Mutating a minibinder against the ribonuclease P protein

The target is the protein component of ribonuclease P from Planctomycetota.

Target sequence: MDTIRYTFTKAERLLRKKEFDKVFDEGTVFKNKFLVLYVAPGAQKCSRMGLVVSKKIGNAVRRNRVKRLLREVFRLNKNRLTVPVDIVIIPRNTFTSSLKLFDISAGFQQAIHQINKNFANEIHHN

Starting binder, the first parent: QKKSALEIALEILEALFGLNSENEEIPSSFDIEMSDGKPFDPKDPNADSIFYRIAELLEYLARRRRKQ

The two are predicted to dock like this:
């Protein structure tokens, strides 16, 4: 039985400007109270995640906390994705300091359900 | 079918700054951080980048709001 992996590696990061642009241009938008997700078919064999965070959210300490929280949410839930996707996550201005992992995870899991349904036809047997 | 770069930029601006909200001020500068921590340069002449379009739109909206 294969072990479920909860790591978040360098290969799972969207780092280049072109990669972000492609997801924005080709991606489907999923929204909830706290997040906007742009999701495109994955360019790699594993799903990848990138972040765009406004400095208006807070100071550097706050922004780093938000980024760590979102990486943790992805790390713990990426195995629920049935196909590889590239995701850009944008915390909305409703994202407050009182939010905890549980608060965000529920919305992210709902988004994964919608993503899986939307991209179900992207799987090829050949 | 395909969204224009302007439509995408407006969606991102709404998410980041709440520009559809009566309580939100238009930012006077482009203050966005990507996951790698590098600051975005709004003066980059790459006209096809969505981030460049966001910077241009922010400057336009800020100028309009100040004149009102």
């Amino acid at each position: 039985m294969d072990t479920i992996r909860y790591t978040f590696t360098k290969a799972e990061r969207l780092l280049r400007k072109k990669e972000f642009d492609k997801v924005f241009d080709e991606g489907t938008v999923f929204k909830n109270k706290f997040l906007v997700l742009y999701v495109a078919p994955g360019a790699q064999k594993c799903s990848r995640m990138g972040l765009v965070v406004s400095k208006k959210i807070g100071n550097a300490v706050r922004r780093n906390r938000v980024k760590r929280l979102l990486r943790e949410v992805f790390r713990l839930n990426k195995n629920r994705l049935t196909v590889p996707v590239d995701i850009v996550i944008i915390p909305r201005n409703t994202f407050t300091s009182s939010l905890k992992l549980f608060d965000i995870s529920a919305g992210f899991q709902q988004a994964i359900h919608q993503i899986n349904k939307n991209f179900a036809n992207e799987i090829h047997h050949n | 079918q395909k969204k224009s770069a302007l439509e995408i930029a407006l969606e991102i601006l709404e998410a980041l700054f709440g520009l559809n909200s009566e309580n939100e001020e238009i930012p006077s500068s482009f203050d966005i951080e990507m996951s790698d921590g590098k600051p975005f340069d709004p003066k980059d002449p790459n006209a096809d980048s969505i981030f460049y379009r966001i910077a241009e739109l922010l400057e336009y909206l800020a100028r309009r709001r100040r004149k009102q």

Every structure and binding outcome here comes from computation, and nothing has been measured.

1. Q: Binder D36 sits in a loop and only grazes target L15. Does D36Q sacrifice predicted binding strength? A: No, predicted strength improves, and this variant becomes the parent. Q36 still just brushes L15, but binder L16 now packs against target V53 and binder F30 makes a backbone hydrogen bond to target K55, while some other loop contacts drop away. The benefit may be indirect, through a resettled loop.

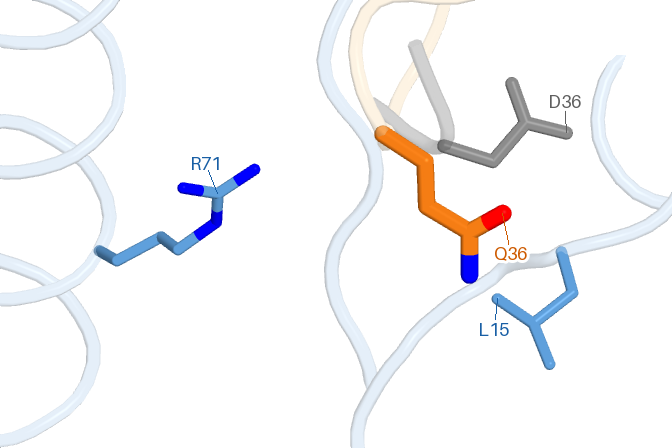
D36Q, with the old side chain gray, the new one orange, and target L15 and R71 blue. Only one of the repeated predictions is pictured each time, with dashes for its possible hydrogen bonds; the description keeps to bonds found in a majority of the models.

2. Q: Binder loop residue E33 pairs its backbone with target V53, rests against K55 and R63, and forms salt bridges with R63 and K67. Would swapping the parent for the E33N variant improve predicted binding? A: No, it is a large setback. The variant cannot be placed reliably on the target. Asparagine is shorter and uncharged, so it probably gives up the salt bridges.

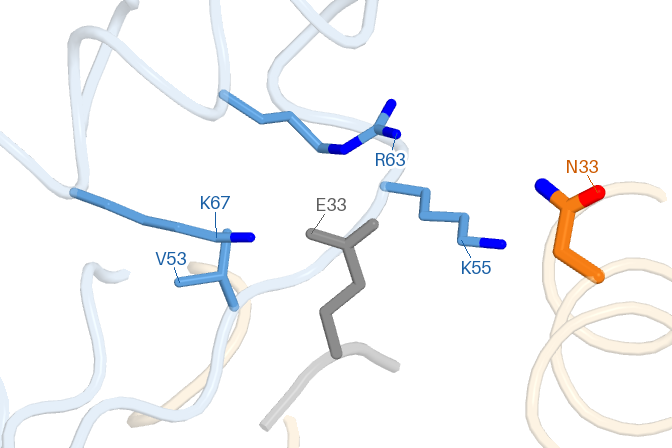
E33N in an overlay of the two designs, with target V53, K55, R63 and K67.

3. Q: In the binder's first helix, A15 touches target V36 and pairs its backbone with N93, while binder L16 packs against target V52, V53, S54 and I90. Does the A15E + L16Y variant retain less predicted affinity than the parent? A: Yes, far less, and no dependable binding mode emerges. Larger, more polar side chains may fit this mostly nonpolar surface poorly, though neither mutation can be blamed alone.

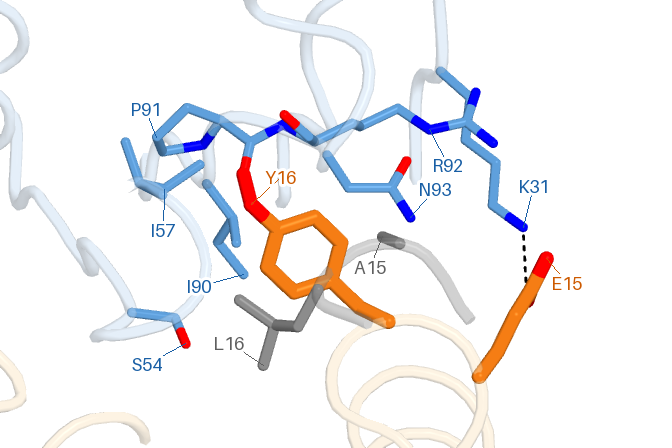
A15E + L16Y near target K31, S54, I90 and N93.

4. Q: Binder F17, in the first helix, lies against target S54 and K56. Does F17H sacrifice modelled binding strength? A: Yes, modelled strength falls, and the binder's placement becomes uncertain. Histidine keeps a ring, but a smaller, more polar one that probably covers the hydrocarbon stem of K56 less well.

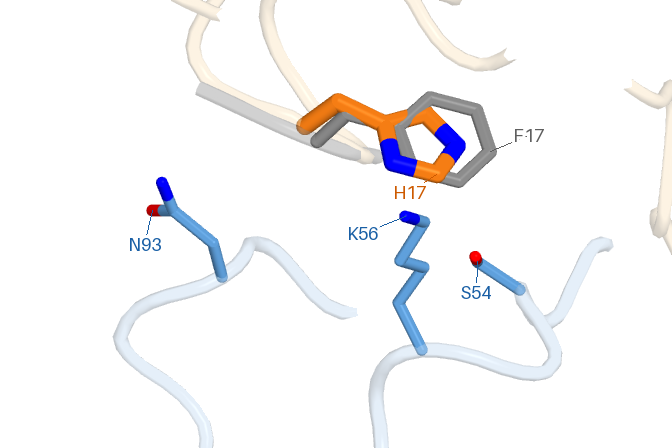
F17H beside target S54, K56 and N93.

5. Q: Binder I12, in the first helix, nestles among target F24, Y38 and I90, and binder loop residue D44 forms a salt bridge with target K17. Would trading the parent for I12Y + D44K improve computed binding? A: No, it is a major setback, with no trustworthy complex to inspect. Tyrosine may crowd the hydrophobic patch and lysine may repel K17, but this round cannot separate the two effects.

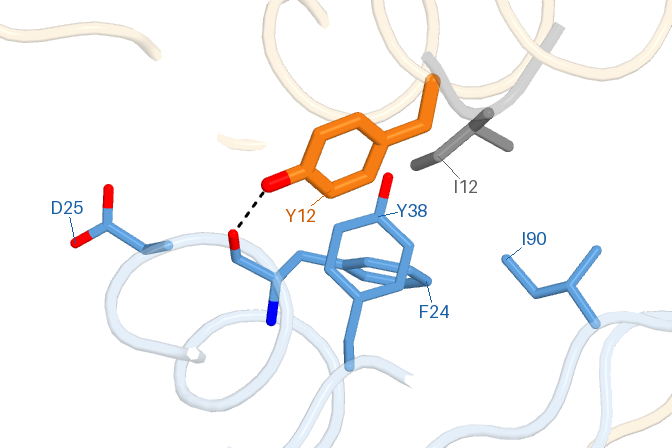
I12Y among target F24, D25, Y38 and I90.

6. Q: Binder E11 reaches from the first helix to hydrogen bond with target Y38. Is the E11R variant expected to retain less affinity than the parent? A: Yes, much less, and its contacts cannot be read with confidence. Arginine cannot accept a hydrogen bond as glutamate does, and it brings positive charge near target K31, so either feature could be responsible.

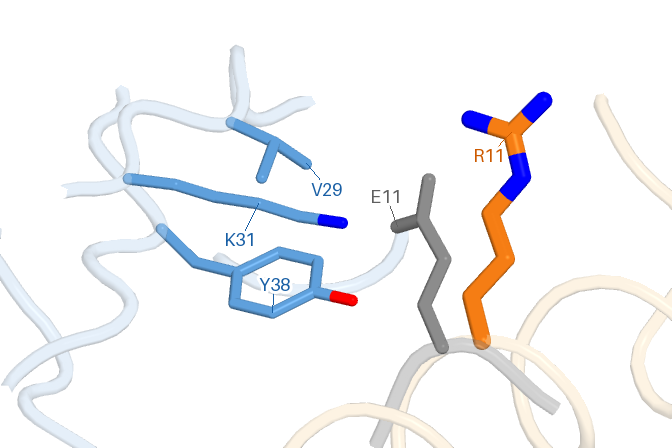
E11R near target V29, K31 and Y38.

7. Q: E11W puts tryptophan in place of the same binder glutamate, the partner of target Y38. Does it sacrifice predicted binding strength? A: Yes, a great deal, and the binder finds no convincing position. Tryptophan is neutral, so charge reversal is unlikely to be the whole story at this site. Losing the carboxylate would explain both rounds.

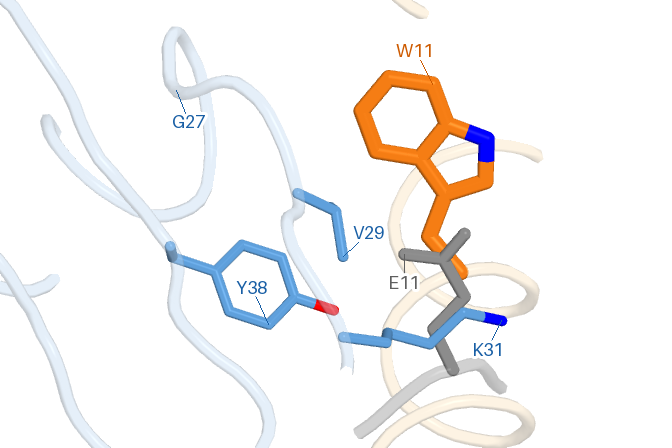
E11W with target G27, V29, K31 and Y38.

8. Q: Binder loop residue S35 hydrogen bonds with the backbone of target L51, and binder F51, in the second helix, packs against target F20, F24 and V52. Would replacing the parent with S35T + F51Y improve modelled binding? A: No, it is a severe setback, leaving the bound arrangement unclear. The added methyl may crowd the loop, or the added hydroxyl may be buried without a partner. Neither mutation is tested alone.

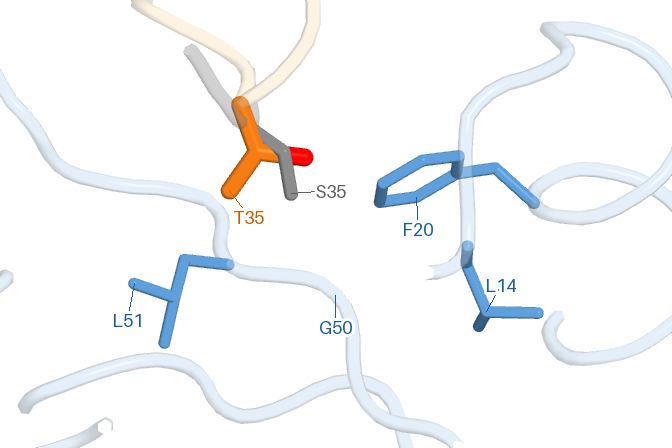
S35T beside target L14, F20, G50 and L51.

9. Q: E33T changes the binder loop glutamate that bridges to target R63 and K67. Does this variant retain less computed affinity than the parent? A: Yes, it retains less, though the drop is milder than with E33N. There is no reliable complex to explain that difference, but both mutations remove the charge, which suggests that these basic residues favor an acidic partner.

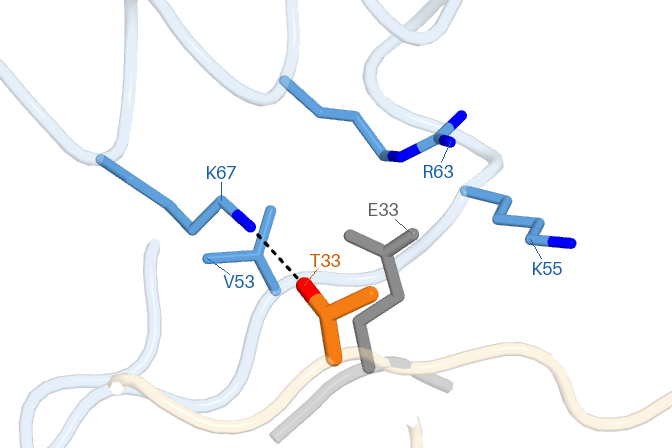
E33T facing target V53, K55, R63 and K67.

10. Q: Binder F17 leans from the first helix onto target S54 and K56, while binder loop residue G37 hardly reaches target K67. Does F17D + G37T sacrifice predicted binding strength? A: Yes, the predicted loss is large, and no clear docking position remains. Aspartate lacks the broad nonpolar face of phenylalanine, which fits the F17H result, but replacing a flexible glycine could also strain the loop.

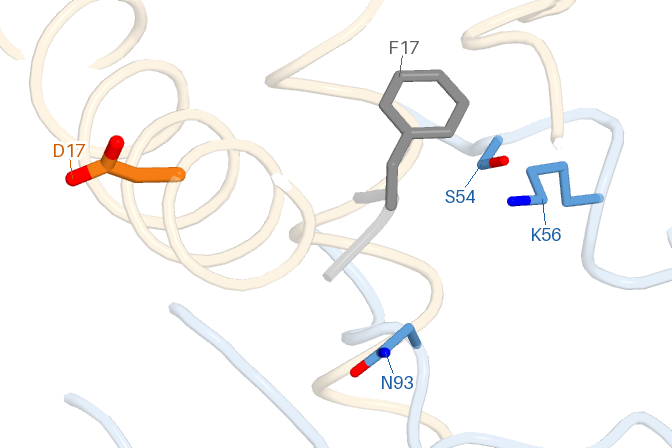
F17D with the designs superimposed, near target S54, K56 and N93.

11. Q: Binder E11, in the first helix, hydrogen bonds with target Y38, whereas binder loop residue D41 has no lasting target contact. Would exchanging the parent for E11Y + D41F improve expected binding? A: No, it is a large step back, without a credible model of the complex. The earlier mutations of E11 make it the likelier cause, although D41F may contribute.

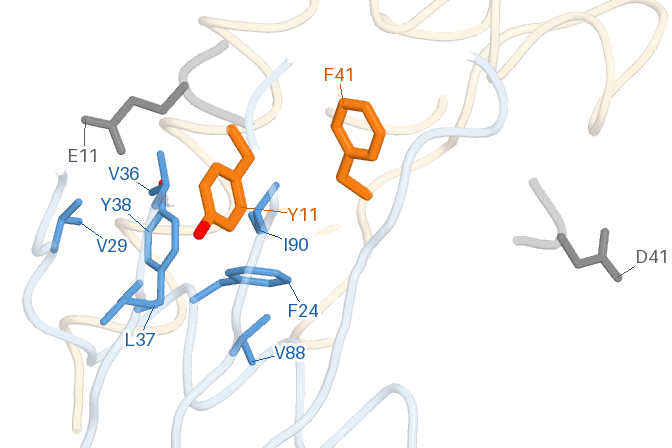
E11Y + D41F in an overlay of the designs, with target F24, V29, Y38 and I90.

12. Q: Binder D48 lies in the loop just before the second helix and makes no consistent contact with the target. Does the D48P variant retain less predicted affinity than the parent? A: No, it is predicted to hold far more, and it becomes the parent. P48 packs against target F20, and binder E33 and M34 gain contacts with target K67, although the salt bridge from binder D44 to target K17 is among the contacts lost. Proline probably helps by offering F20 a nonpolar ring in place of a charge, and it may also stiffen the loop.

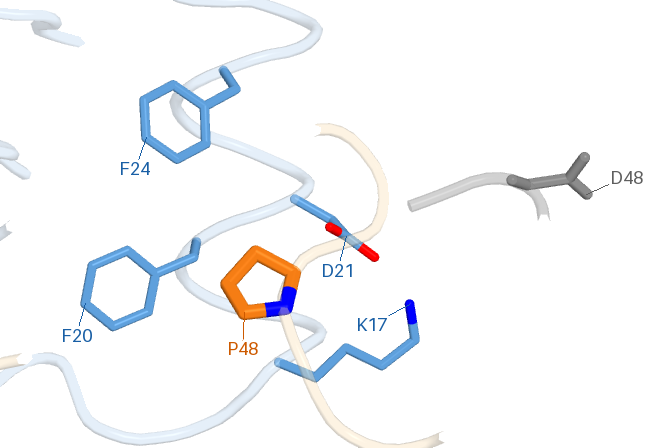
D48P with the two binders superimposed, beside target K17, F20, D21 and F24.

13. Q: In the binder's long loop, F30 skims target K55, and binder S35 hydrogen bonds with target L51 and R71. Does F30S + S35P sacrifice computed binding strength? A: No, computed strength improves, and both mutations join the parent. S30 still only skims K55, while P35 settles against target F20 as binder M34 leaves it. Binder Q36 gains a hydrogen bond to the backbone of target L15, and binder E33 loses some packing. A second proline on F20 is a plausible reason for the gain, but the credit belongs to the pair.

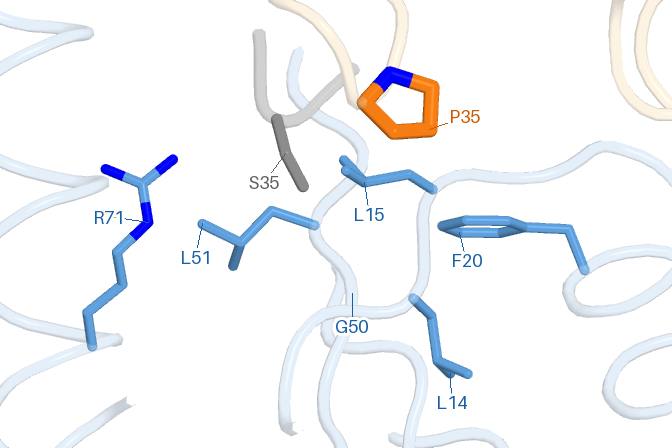
S35P among target L14, L15, F20, L51 and R71.

14. Q: Binder L16, in the first helix, contacts target V52, V53, S54 and I90, and binder loop residue P48 rests on target F20. Would swapping the parent for L16N + P48E improve predicted binding? A: No, it is a heavy setback, and where the binder sits becomes doubtful. Both mutations put polar groups against nonpolar surfaces, so either or both may be the cause.

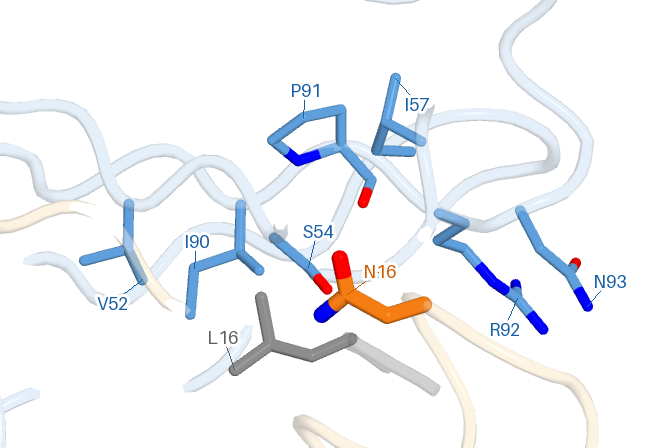
L16N near target V52, S54, I57 and I90.

15. Q: P48W replaces the binder loop proline that rests on target F20. Does this variant retain less modelled affinity than the parent? A: Yes, it retains less. W48 reaches target F20, F24, V52 and V88, but hydrogen bonds from binder Q36 to target L15 and from binder A47 to target K17 disappear. The wider contact seemingly fails to repay the loss of the loop shape that proline supports.

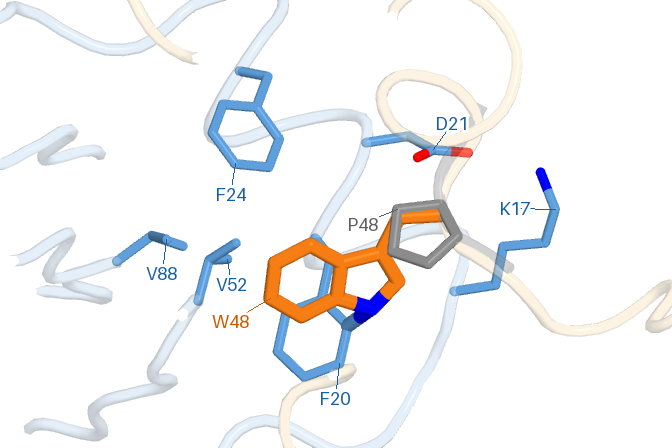
P48W with target F20, F24, V52 and V88.

16. Q: L16A shortens the binder's first-helix leucine that lies against target V52, V53, S54 and I90. Does it sacrifice expected binding strength? A: Yes, expected strength falls sharply. A16 keeps a backbone hydrogen bond to S54 but none of the packing, and binder I12 and A15 slip off target Y38 and V36, respectively. Together with the tyrosine and asparagine variants, this suggests that the site needs a hydrophobic side chain of about leucine's size.

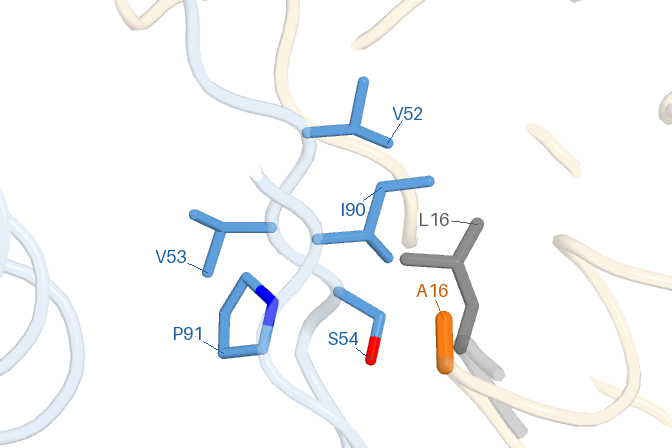
L16A beside target V52, V53, S54 and I90.

17. Q: Binder E14, in the first helix, forms a salt bridge with target R92. Would trading the parent for the E14Y variant improve computed binding? A: No, it is a lateral change, and the parent stays. Y14 makes only glancing contact with target N93, while binder A15 and F17 lose packing against target V36 and K56, respectively. The salt bridge appears dispensable, perhaps because surrounding water weakens it.

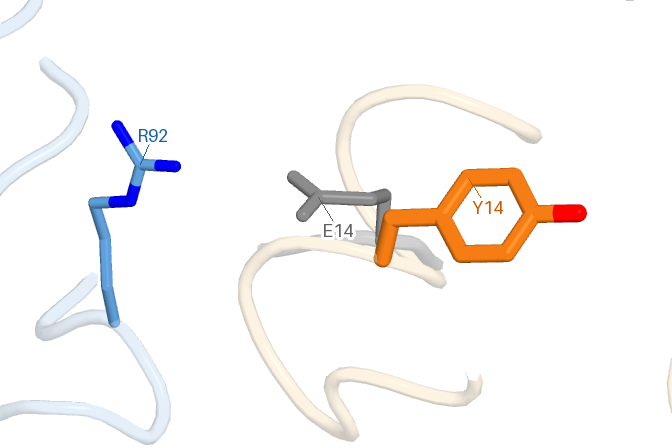
E14Y next to target R92.

18. Q: Binder loop residue Q36 hydrogen bonds with the backbone of target L15, and binder S49, in the second helix, hydrogen bonds with target K17 and D21. Does the Q36D + S49N variant retain less predicted affinity than the parent? A: No, it is predicted to hold more, and both mutations are kept. The restored D36 has no stable target contact, while N49 preserves the hydrogen bonds and also packs against D21. That closer fit may explain the gain, though S49N is not tested alone.

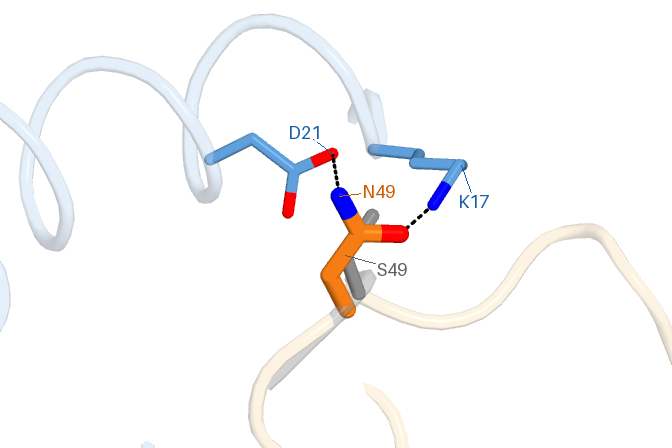
S49N facing target K17 and D21.

The best design overall comes from round 18 and carries F30S + S35P + D48P + S49N relative to the start. Its predicted binding is far better, and its interface is modelled with confidence.

Final binder: QKKSALEIALEILEALFGLNSENEEIPSSSDIEMPDGKPFDPKDPNAPNIFYRIAELLEYLARRRRKQ

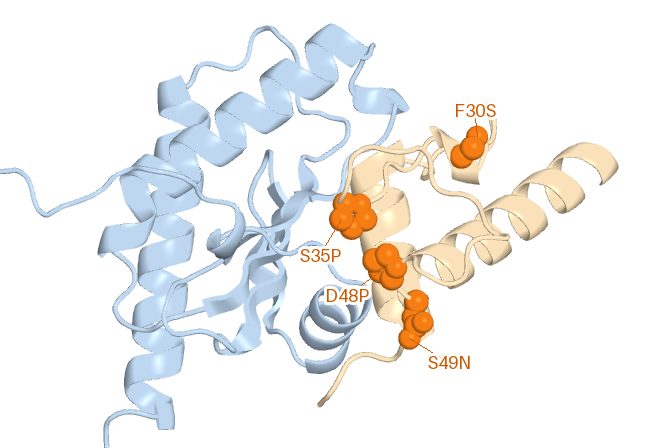
The whole final complex, with the target pale blue, the binder pale orange and side chains that differ from the start as orange spheres.

For this target, the predictions favor a first helix with well-fitted hydrophobic side chains: binder I12 against target F24, Y38 and I90, binder L16 against target V52 to S54 and I90, and binder F17 against target S54 and K56. They also favor two acidic anchors, binder E11 for target Y38 and K31, and binder E33 for target R63 and K67, where the loop pairs its backbone with the target's.

Around target F20, the predictions favor compact, rigid, nonpolar residues, clearly so for binder P48 and more tentatively for P35. In the second helix, polar N49 suits target K17 and D21, while binder I50 and F51 cover target F24 and V52. Binder positions 14 and 30 look more forgiving. The predictions argue against removing either acidic anchor, shrinking L16, making the hydrophobic contacts more polar, or adding bulk at position 48 merely to touch more of the target.